Side-chain replacements in a minibinder against a Robiginitalea fibronectin type-III domain protein

The target is a fibronectin type-III domain-containing protein from Robiginitalea, possibly a single domain of it.

Target sequence: MLVFGWLLVSCGSDDSPKVPPAVSLAYPENNSECTTGISRSETTSEVEFRWADTPHAVRYELTVRNLQTNVTENVITSGLSASLVLEKGTAYSWNVIARSESGMDGPAGGAWQFFNAGSALTYPPFPAQHKDPVSGETVTPDASGEVTLRWDGADADNDLVEFEIYFGTDASNLSLEQTVGSGQLSLVVPVQSGGVYYWEILSRDSEGNTSRSGVSSFRVF

Starting binder sequence: QEDEVEKKLKKYMKQLEKMMKSFGFTDEQKKKVKKMMKEMVKKVKELQKKLKELGMNDEQSKWLIQMKMRMQAKEIVAVMNKMKEKNQQ

Predicted starting complex, target first:
């Protein structure tokens, strides 16, 4: 008998339970900011964890560790996902262990880590910073009867996509002068001698959130 | 690395300070914002300490600390925006 059928069955782990391999994690991704959670309170959001179907597994144990407190939560499920209500603004690590029908645990894979931000859609960008003219300054227009407005983008996050420049003579009712890309930090505007002008910058980030610089003013000789 | 984290923290603090000055806040509003800025520094430093105690990889630790820092700073920006809107009403 070439195979020694029963000996191969014995040597082939006939008496050994099949042990699941390490689970492949899917979401939240390793080293990611989780912003898709469903807000459940001012300080908490519900985060869905997902992983791959794993050979020989009939159940999974999800372990989630708060990296600031070292407290863990565990969820047992037969599915490929589970949700937990977690603290916003908090770093977590997580892993999943598969269990076979016979109750054998597979090995732990590498744990993944993420930051639970909650919803990024509620966090505005840093507002632009006025540079010139300095608020309240009296300025001389250039040879063309124009003044250059200058600002800093305040781009510590590196996430700005555009500025909207509001300009006019009524501080409470400014008109959109121009929309420019986030790389443009100046704009030339026409002025009249003796005029008083007001301007404000609206910054927009890649998520569509906005912030306003506040109104600055200048007077023209 | 520790120098990079400290440099980024100083950059956020400088921008928050500029924002507070440009918005024309009352002394009470400035005091509240400065308290939030101090609490931000405390929370960032506490996380940095905890991650060192857990023996975490330096690259992953830096990333998590920067995410915490970013979120704390943006929360302060959101509070200041609401204060400004209330002052205009």
């Amino acid at each position: 008998m070439l195979v020694f059928g029963w000996l191969l069955v014995s040597c082939g782990s006939d008496d050994s339970p099949k042990v699941p391999p390490a689970v492949s994690l899917a979401y939240p991704e390793n080293n990611s900011e989780c912003t898709t959670g469903i807000s459940r309170s001012e300080t908490t959001s519900e985060v869905e964890f997902r992983w791959a179907d794993t050979p020989h597994a009939v159940r999974y144990e999800l372990t989630v560790r708060n990296l600031q407190t070292n407290v863990t939560e565990n969820v047992i499920t037969s599915g490929l996902s589970a949700s937990l209500v977690l603290e916003k603004g908090t770093a977590y690590s997580w892993n999943v262990i598969a269990r076979s029908e016979s109750g054998m645990d597979g090995p732990a894979g590498g744990a993944w880590q993420f930051f639970n931000a909650g919803s990024a859609l509620t966090y505005p960008p840093f507002p632009a910073q006025h540079k010139d003219p300095v608020s309240g300054e009296t300025v001389t227009p250039d040879a063309s009867g124009e003044v250059t407005l200058r600002w800093d983008g305040a781009d510590a996050d590196n996430d700005l996509v555009e500025f909207e420049i509001y300009f006019g003579t009524d501080a409470s009712n400014l008109s959109l002068e121009q929309t420019v890309g986030s790389g443009q930090l100046s704009l030339v505007v026409p002025v009249q001698s003796g005029g008083v002008y007001y301007w404000e910058i609206l910054s927009r980030d890649s998520e569509g959130n906005t912030s306003r610089s506040g109104v600055s003013s200048f007077r023209v000789f | 690395q520790e120098d990079e984290v400290e440099k980024k923290l100083k950059k956020y603090m400088k921008q928050l300070e500029k924002m507070m000055k440009s918005f024309g806040f009352t002394d009470e509003q400035k005091k509240k914002v400065k308290k939030m800025m101090k609490e931000m520094v405390k929370k960032v430093k506490e996380l940095q300490k905890k991650l060192k105690e857990l023996g975490m990889n330096d690259e992953q630790s830096k990333w998590l600390i920067q995410m915490k820092m970013r979120m704390q700073a943006k929360e302060i920006v959101a509070v200041m925006n609401k204060m400004k809107e209330k002052n205009q009403q």

All structures and changes in binding described here come from computation, not measurement.

Step 1. L47W replaces a leucine in the binder's second helix that rests against target Gln68. The variant comes out behind in the prediction. The model cannot place it with confidence, so its contacts are unknown, though the indole may be too bulky here.

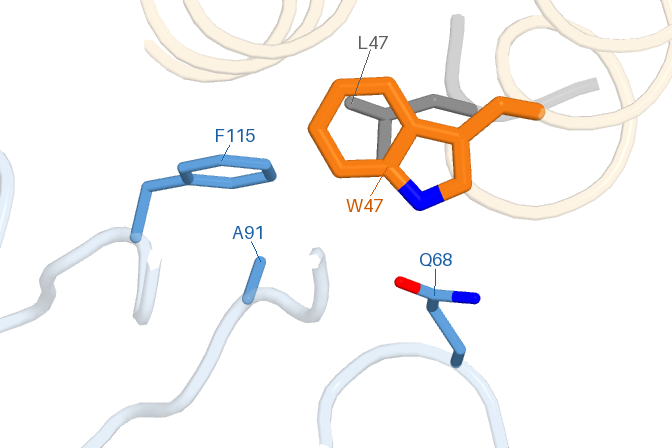
L47W near target Gln68, Ala91 and Phe115, with the old side chain gray, the new one orange and target residues blue. Each close-up shows one of several predicted models, with close polar atoms joined by dashes; only those that persist from model to model count as bonds in the text.

Step 2. R70V, E75Q and K84E alter the third helix. Binder Arg70 forms salt bridges with target Glu33 and Asp157, Glu75 hydrogen-bonds to target Tyr123, and Lys84 grazes target Glu200. Predicted binding is essentially unchanged. The salt bridges and hydrogen bond disappear, suggesting that they are dispensable here or offset by new contacts, such as binder Asn81 bonding to the target's Thr210 backbone.

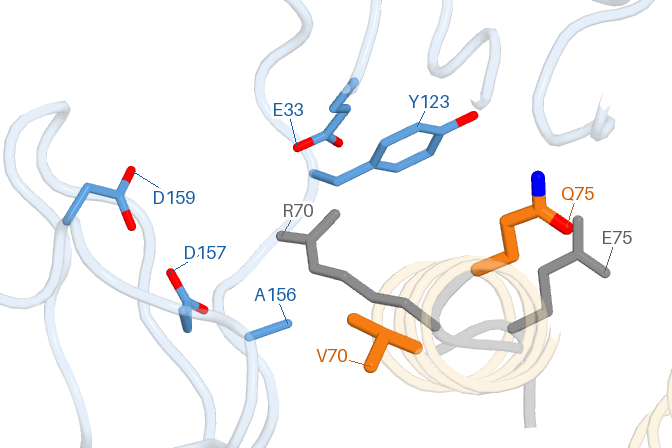
R70V and E75Q with target Glu33, Tyr123, Ala156 and Asp157.

Step 3. M67F replaces a third-helix methionine lying against target Glu33 and Phe115. Predicted binding is greatly improved, and this becomes the parent sequence. The ring keeps both neighbors and reaches target Ser32, while binder Leu64 settles against target Phe114 and Phe115. A rigid aromatic group probably covers this strand surface better than flexible methionine.

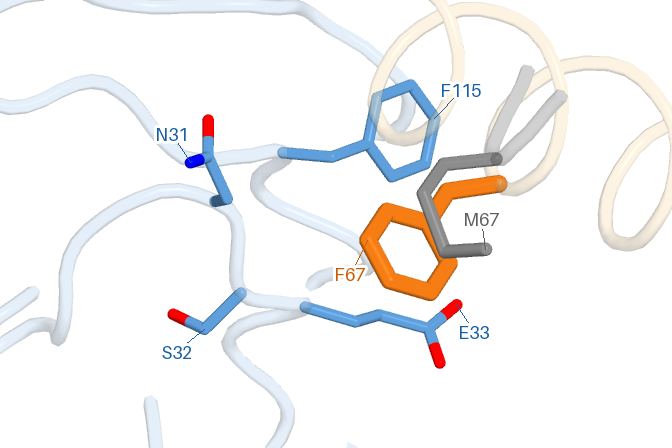
M67F with target Ser32, Glu33 and Phe115.

Step 4. K18R, K68G and K84R replace three binder lysines. Lys18, in the first helix, touches target Gln129; Lys68 lies on target Phe115 and bonds to the Gly89 backbone; Lys84 brushes target Arg212. The variant is expected to be a weaker binder. Both arginines keep their predecessors' contacts, whereas glycine loses the hydrogen bond and most of the packing. Glycine also destabilizes helices, making K68G the likeliest cause, although it is not tested alone.

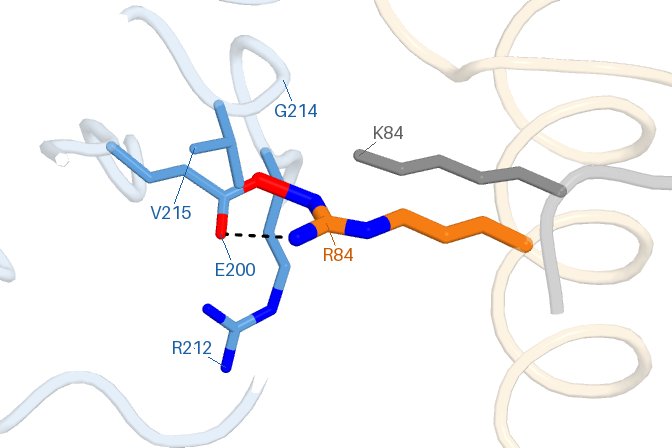
K84R with target Glu200, Arg212 and Gly214.

Step 5. Q15I and K50N change the first and second helices. Binder Gln15 touches target Phe126 and bonds to the Ala156 backbone, while Lys50 leans on target Gln68. The pair comes out ahead in the prediction and joins the parent sequence. Isoleucine meets target Pro127 and Gln129, and asparagine hydrogen-bonds to the backbone of target Leu67 and Gln68. Either the added nonpolar surface or the short amide's grip on the loop could be responsible.

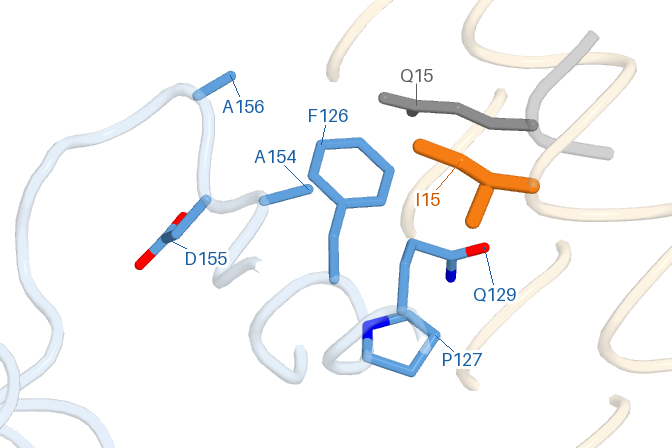
Q15I with target Phe126, Pro127, Gln129 and Ala156.

Step 6. L47F, R70I and M71N come together. Binder Leu47 now touches target Leu67 and Ala91, Arg70 pairs with target Glu33 and Asp157, and Met71 spans target Gly89, Phe115, Ala117 and Tyr123. Predicted binding is sharply reduced. Phenylalanine keeps the leucine's partners, but isoleucine forms no salt bridges, and asparagine loses target Ala117 and Tyr123. A short polar group plausibly suits that nonpolar patch poorly, though all three replacements may contribute.

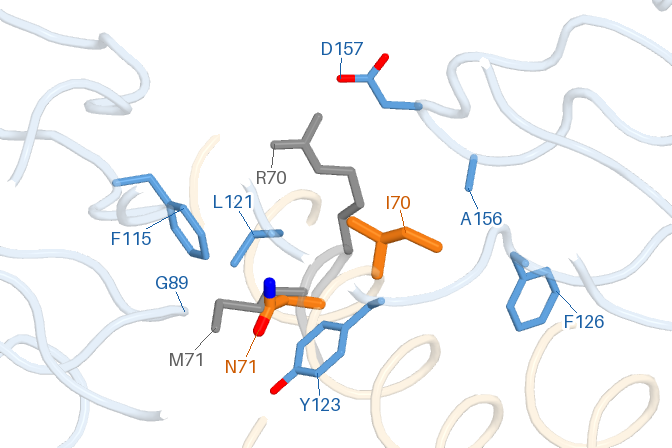
M71N and R70I with target Phe115, Tyr123, Ala156 and Asp157.

Step 7. W63K replaces a third-helix tryptophan that, in this parent sequence, only skims target Asn31. The prediction is about level, and the replacement is not kept. Lysine skims the same residue, suggesting that the indole contributes little here.

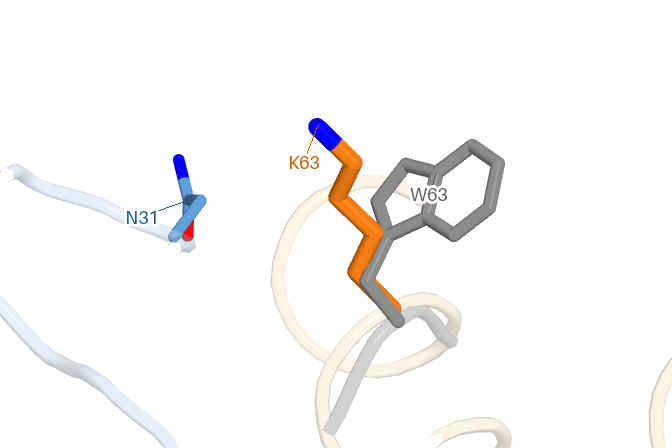
W63K beside target Asn31.

Step 8. K43A, L47V and R70A shorten three binder side chains. The Lys43 backbone bonds to target Gln68, Leu47 touches target Leu67 and Ala91, and Arg70 bridges target Glu33 and Asp157. The variant falls far behind in the prediction. Valine exchanges its partners for target Gln68, neither alanine makes appreciable contact, and binder Lys43 and Glu46 no longer supply their bonds to that glutamine. Since step 2 tolerates losing Arg70, disruption along the second helix seems the likelier explanation.

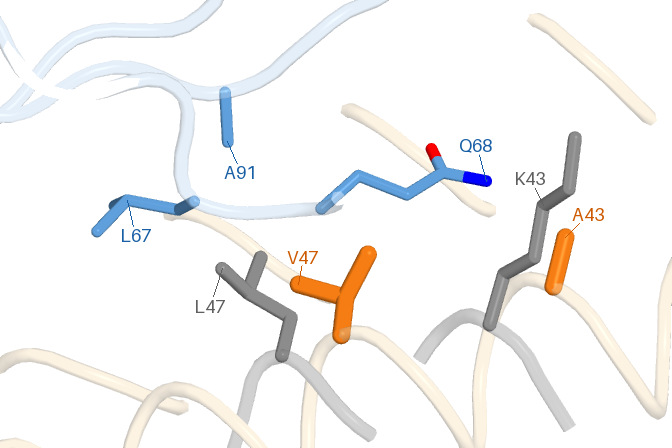
L47V and K43A with target Leu67, Gln68 and Ala91.

Step 9. S22E and K84Y replace peripheral binder residues: Ser22, in the first helix, grazes the target's Ser213–Val215 loop, and Lys84 grazes target Arg212. Predicted binding holds about steady, so the parent sequence stays. Glutamate remains marginal. Tyrosine bonds to target Glu200 and lies against Arg212 and Gly214, but these new contacts bring no evident benefit.

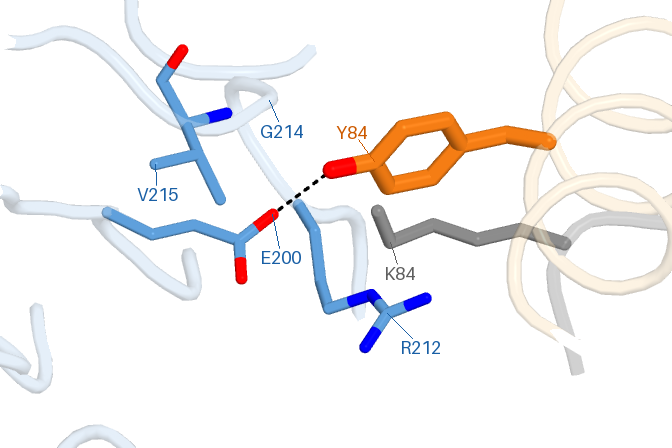
K84Y with target Glu200, Arg212 and Gly214.

Step 10. S22E and K84Y return with Q60T, which replaces a third-helix glutamine only just reaching target Asn31. This variant is expected to be a stronger binder, and all three replacements are carried forward. Threonine packs against target Gln113, tyrosine again bonds to target Glu200, and binder Trp63 settles onto target Asn31 and Ser32. Comparison with step 9 points to Q60T, at least alongside the other two; its compact side chain may seat the helix more closely.

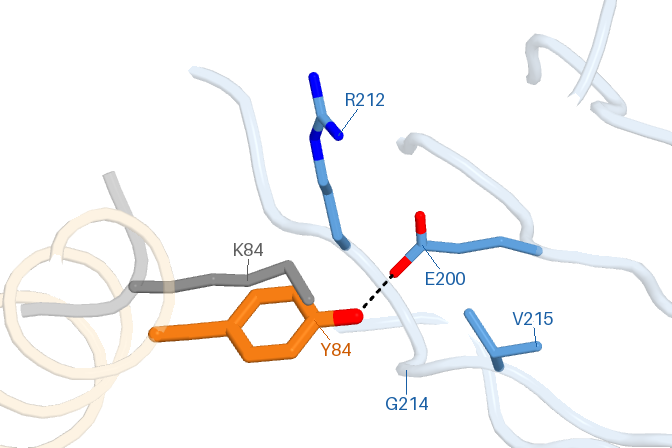
K84Y with target Glu200, Arg212, Gly214 and Val215.

Step 11. K18N and E22Q alter the first helix. Binder Lys18 touches target Gln129 and bonds to the His130 backbone, while Glu22 sits at the fringe of the interface. Predicted binding scarcely moves, and neither is retained. Asparagine largely withdraws and glutamine bonds to target Ser216, so the effects may cancel or both be small.

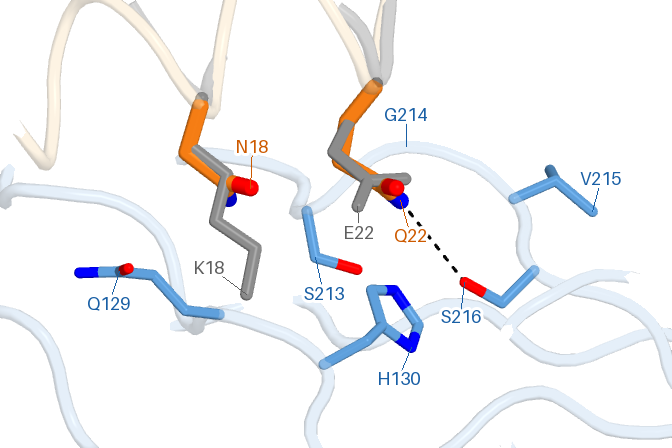
E22Q and K18N with target Gln129, His130 and Ser216.

Step 12. K8E, K18R and E22A affect the same helix, where binder Lys8 pairs with target Asp157, Lys18 meets target Gln129 and His130, and Glu22 remains peripheral. The prediction shows no clear difference, leaving the parent sequence in place. The salt bridge disappears, arginine bonds to target Gln129, and alanine stays marginal. Exposed ion pairs compete with water, which may explain this tolerance.

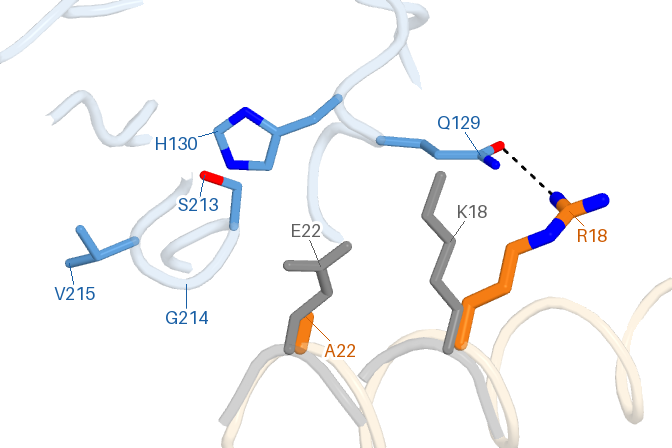
K18R and E22A with target Gln129, His130 and Ser213.

Step 13. M71L replaces the binder methionine contacting target Gly89, Phe115 and Tyr123. Predicted binding is effectively unchanged, and methionine stays. Leucine loses the glycine contact but keeps both aromatic partners, which appears to be enough.

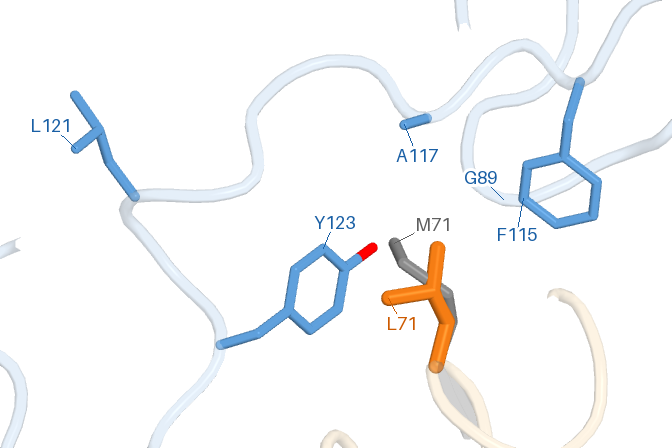
M71L with target Gly89, Phe115 and Tyr123.

Step 14. E22D, F67Y and E75R replace the binder's peripheral Glu22, its Phe67 on target Glu33 and Phe115, and its Glu75 on target Tyr123. The variant draws level in the prediction and is not adopted. Tyrosine preserves the ring's packing and adds a bond to target Glu33, arginine still touches target Tyr123, and aspartate remains marginal. Packing seems to matter more here than the hydroxyl or the charge.

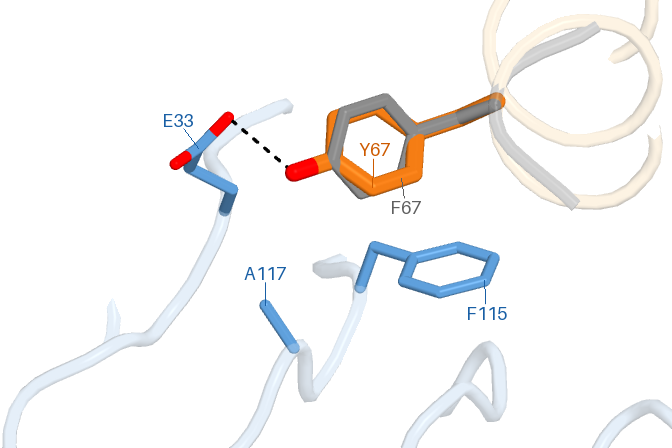
F67Y with target Glu33, Phe115 and Ala117.

Step 15. I15L and F23L change binder Ile15, now on target Phe126, and Phe23, which lies along target Arg212, Ser213 and Gly214. Predicted binding is much the same, and the parent sequence stands. Binder Leu15 keeps its aromatic partner while Leu23 draws back, suggesting that close packing at position 23 is optional.

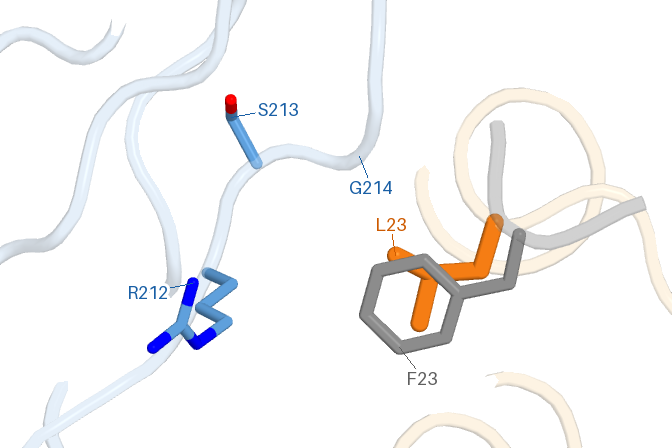
F23L with target Arg212, Ser213 and Gly214.

Step 16. I15S, L47T and A78M involve all three helices. Binder Ile15 touches target Phe126, Leu47 touches target Leu67, and Ala78 touches target Pro124. The variant is expected to be a much weaker binder. Serine still reaches its partner, threonine hardly does, and methionine extends to target Tyr123. Binder Lys8, Lys11 and Tyr12 also lose bonds to target Asp155 or Asp157. Reduced nonpolar burial is a plausible cause, but crowding by methionine cannot be excluded.

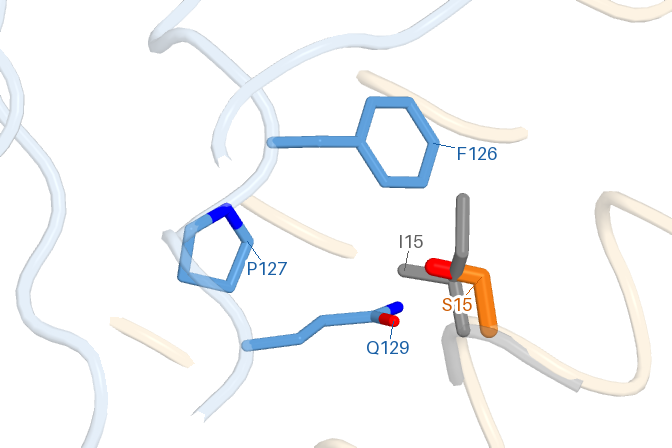
I15S with target Phe126, Pro127 and Gln129.

The best design is the parent sequence from step 10, carrying Q15I, S22E, K50N, Q60T, M67F and K84Y. It comes out far ahead of the start in the prediction, and its interface is modelled with confidence.

Final binder sequence: QEDEVEKKLKKYMKILEKMMKEFGFTDEQKKKVKKMMKEMVKKVKELQKNLKELGMNDETSKWLIQFKMRMQAKEIVAVMNKMYEKNQQ

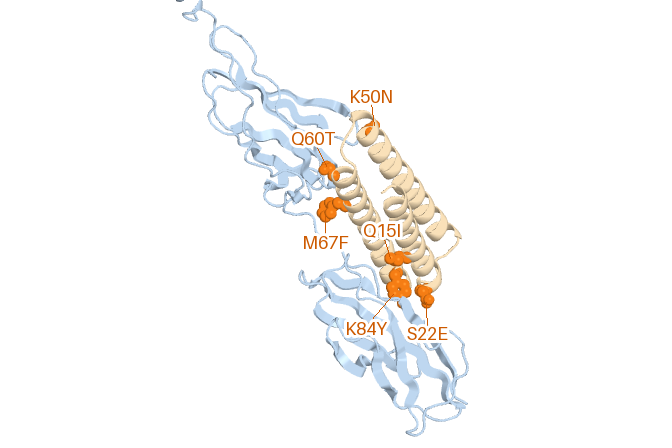
The final complex, with the target pale blue, the binder pale orange and side chains that differ from the start as orange spheres.

The predictions favor nonpolar coverage of the target's Phe115, Tyr123 and Phe126. The clearest preference is an aromatic ring at binder position 67, beside target Glu33 and Phe115. Methionine or leucine suits binder position 71, and isoleucine or leucine suits position 15. Against the target's Leu67–Gln68 loop, the favored binder has Leu47 for packing and Asn50 for backbone hydrogen bonds. It also has compact Thr60 against target Gln113 and keeps Lys68 reaching the target's Gly89 backbone.

The predictions argue against replacing binder Leu47, since every variant that does so falls behind, although only tryptophan is tested alone. Glycine at binder position 68, asparagine at 71 and serine at 15 are also suspect, on evidence from combined replacements. Binder positions 18, 22, 63, 75 and 84 accept varied chemistry, and an extra hydrogen bond there does not reliably improve predicted binding.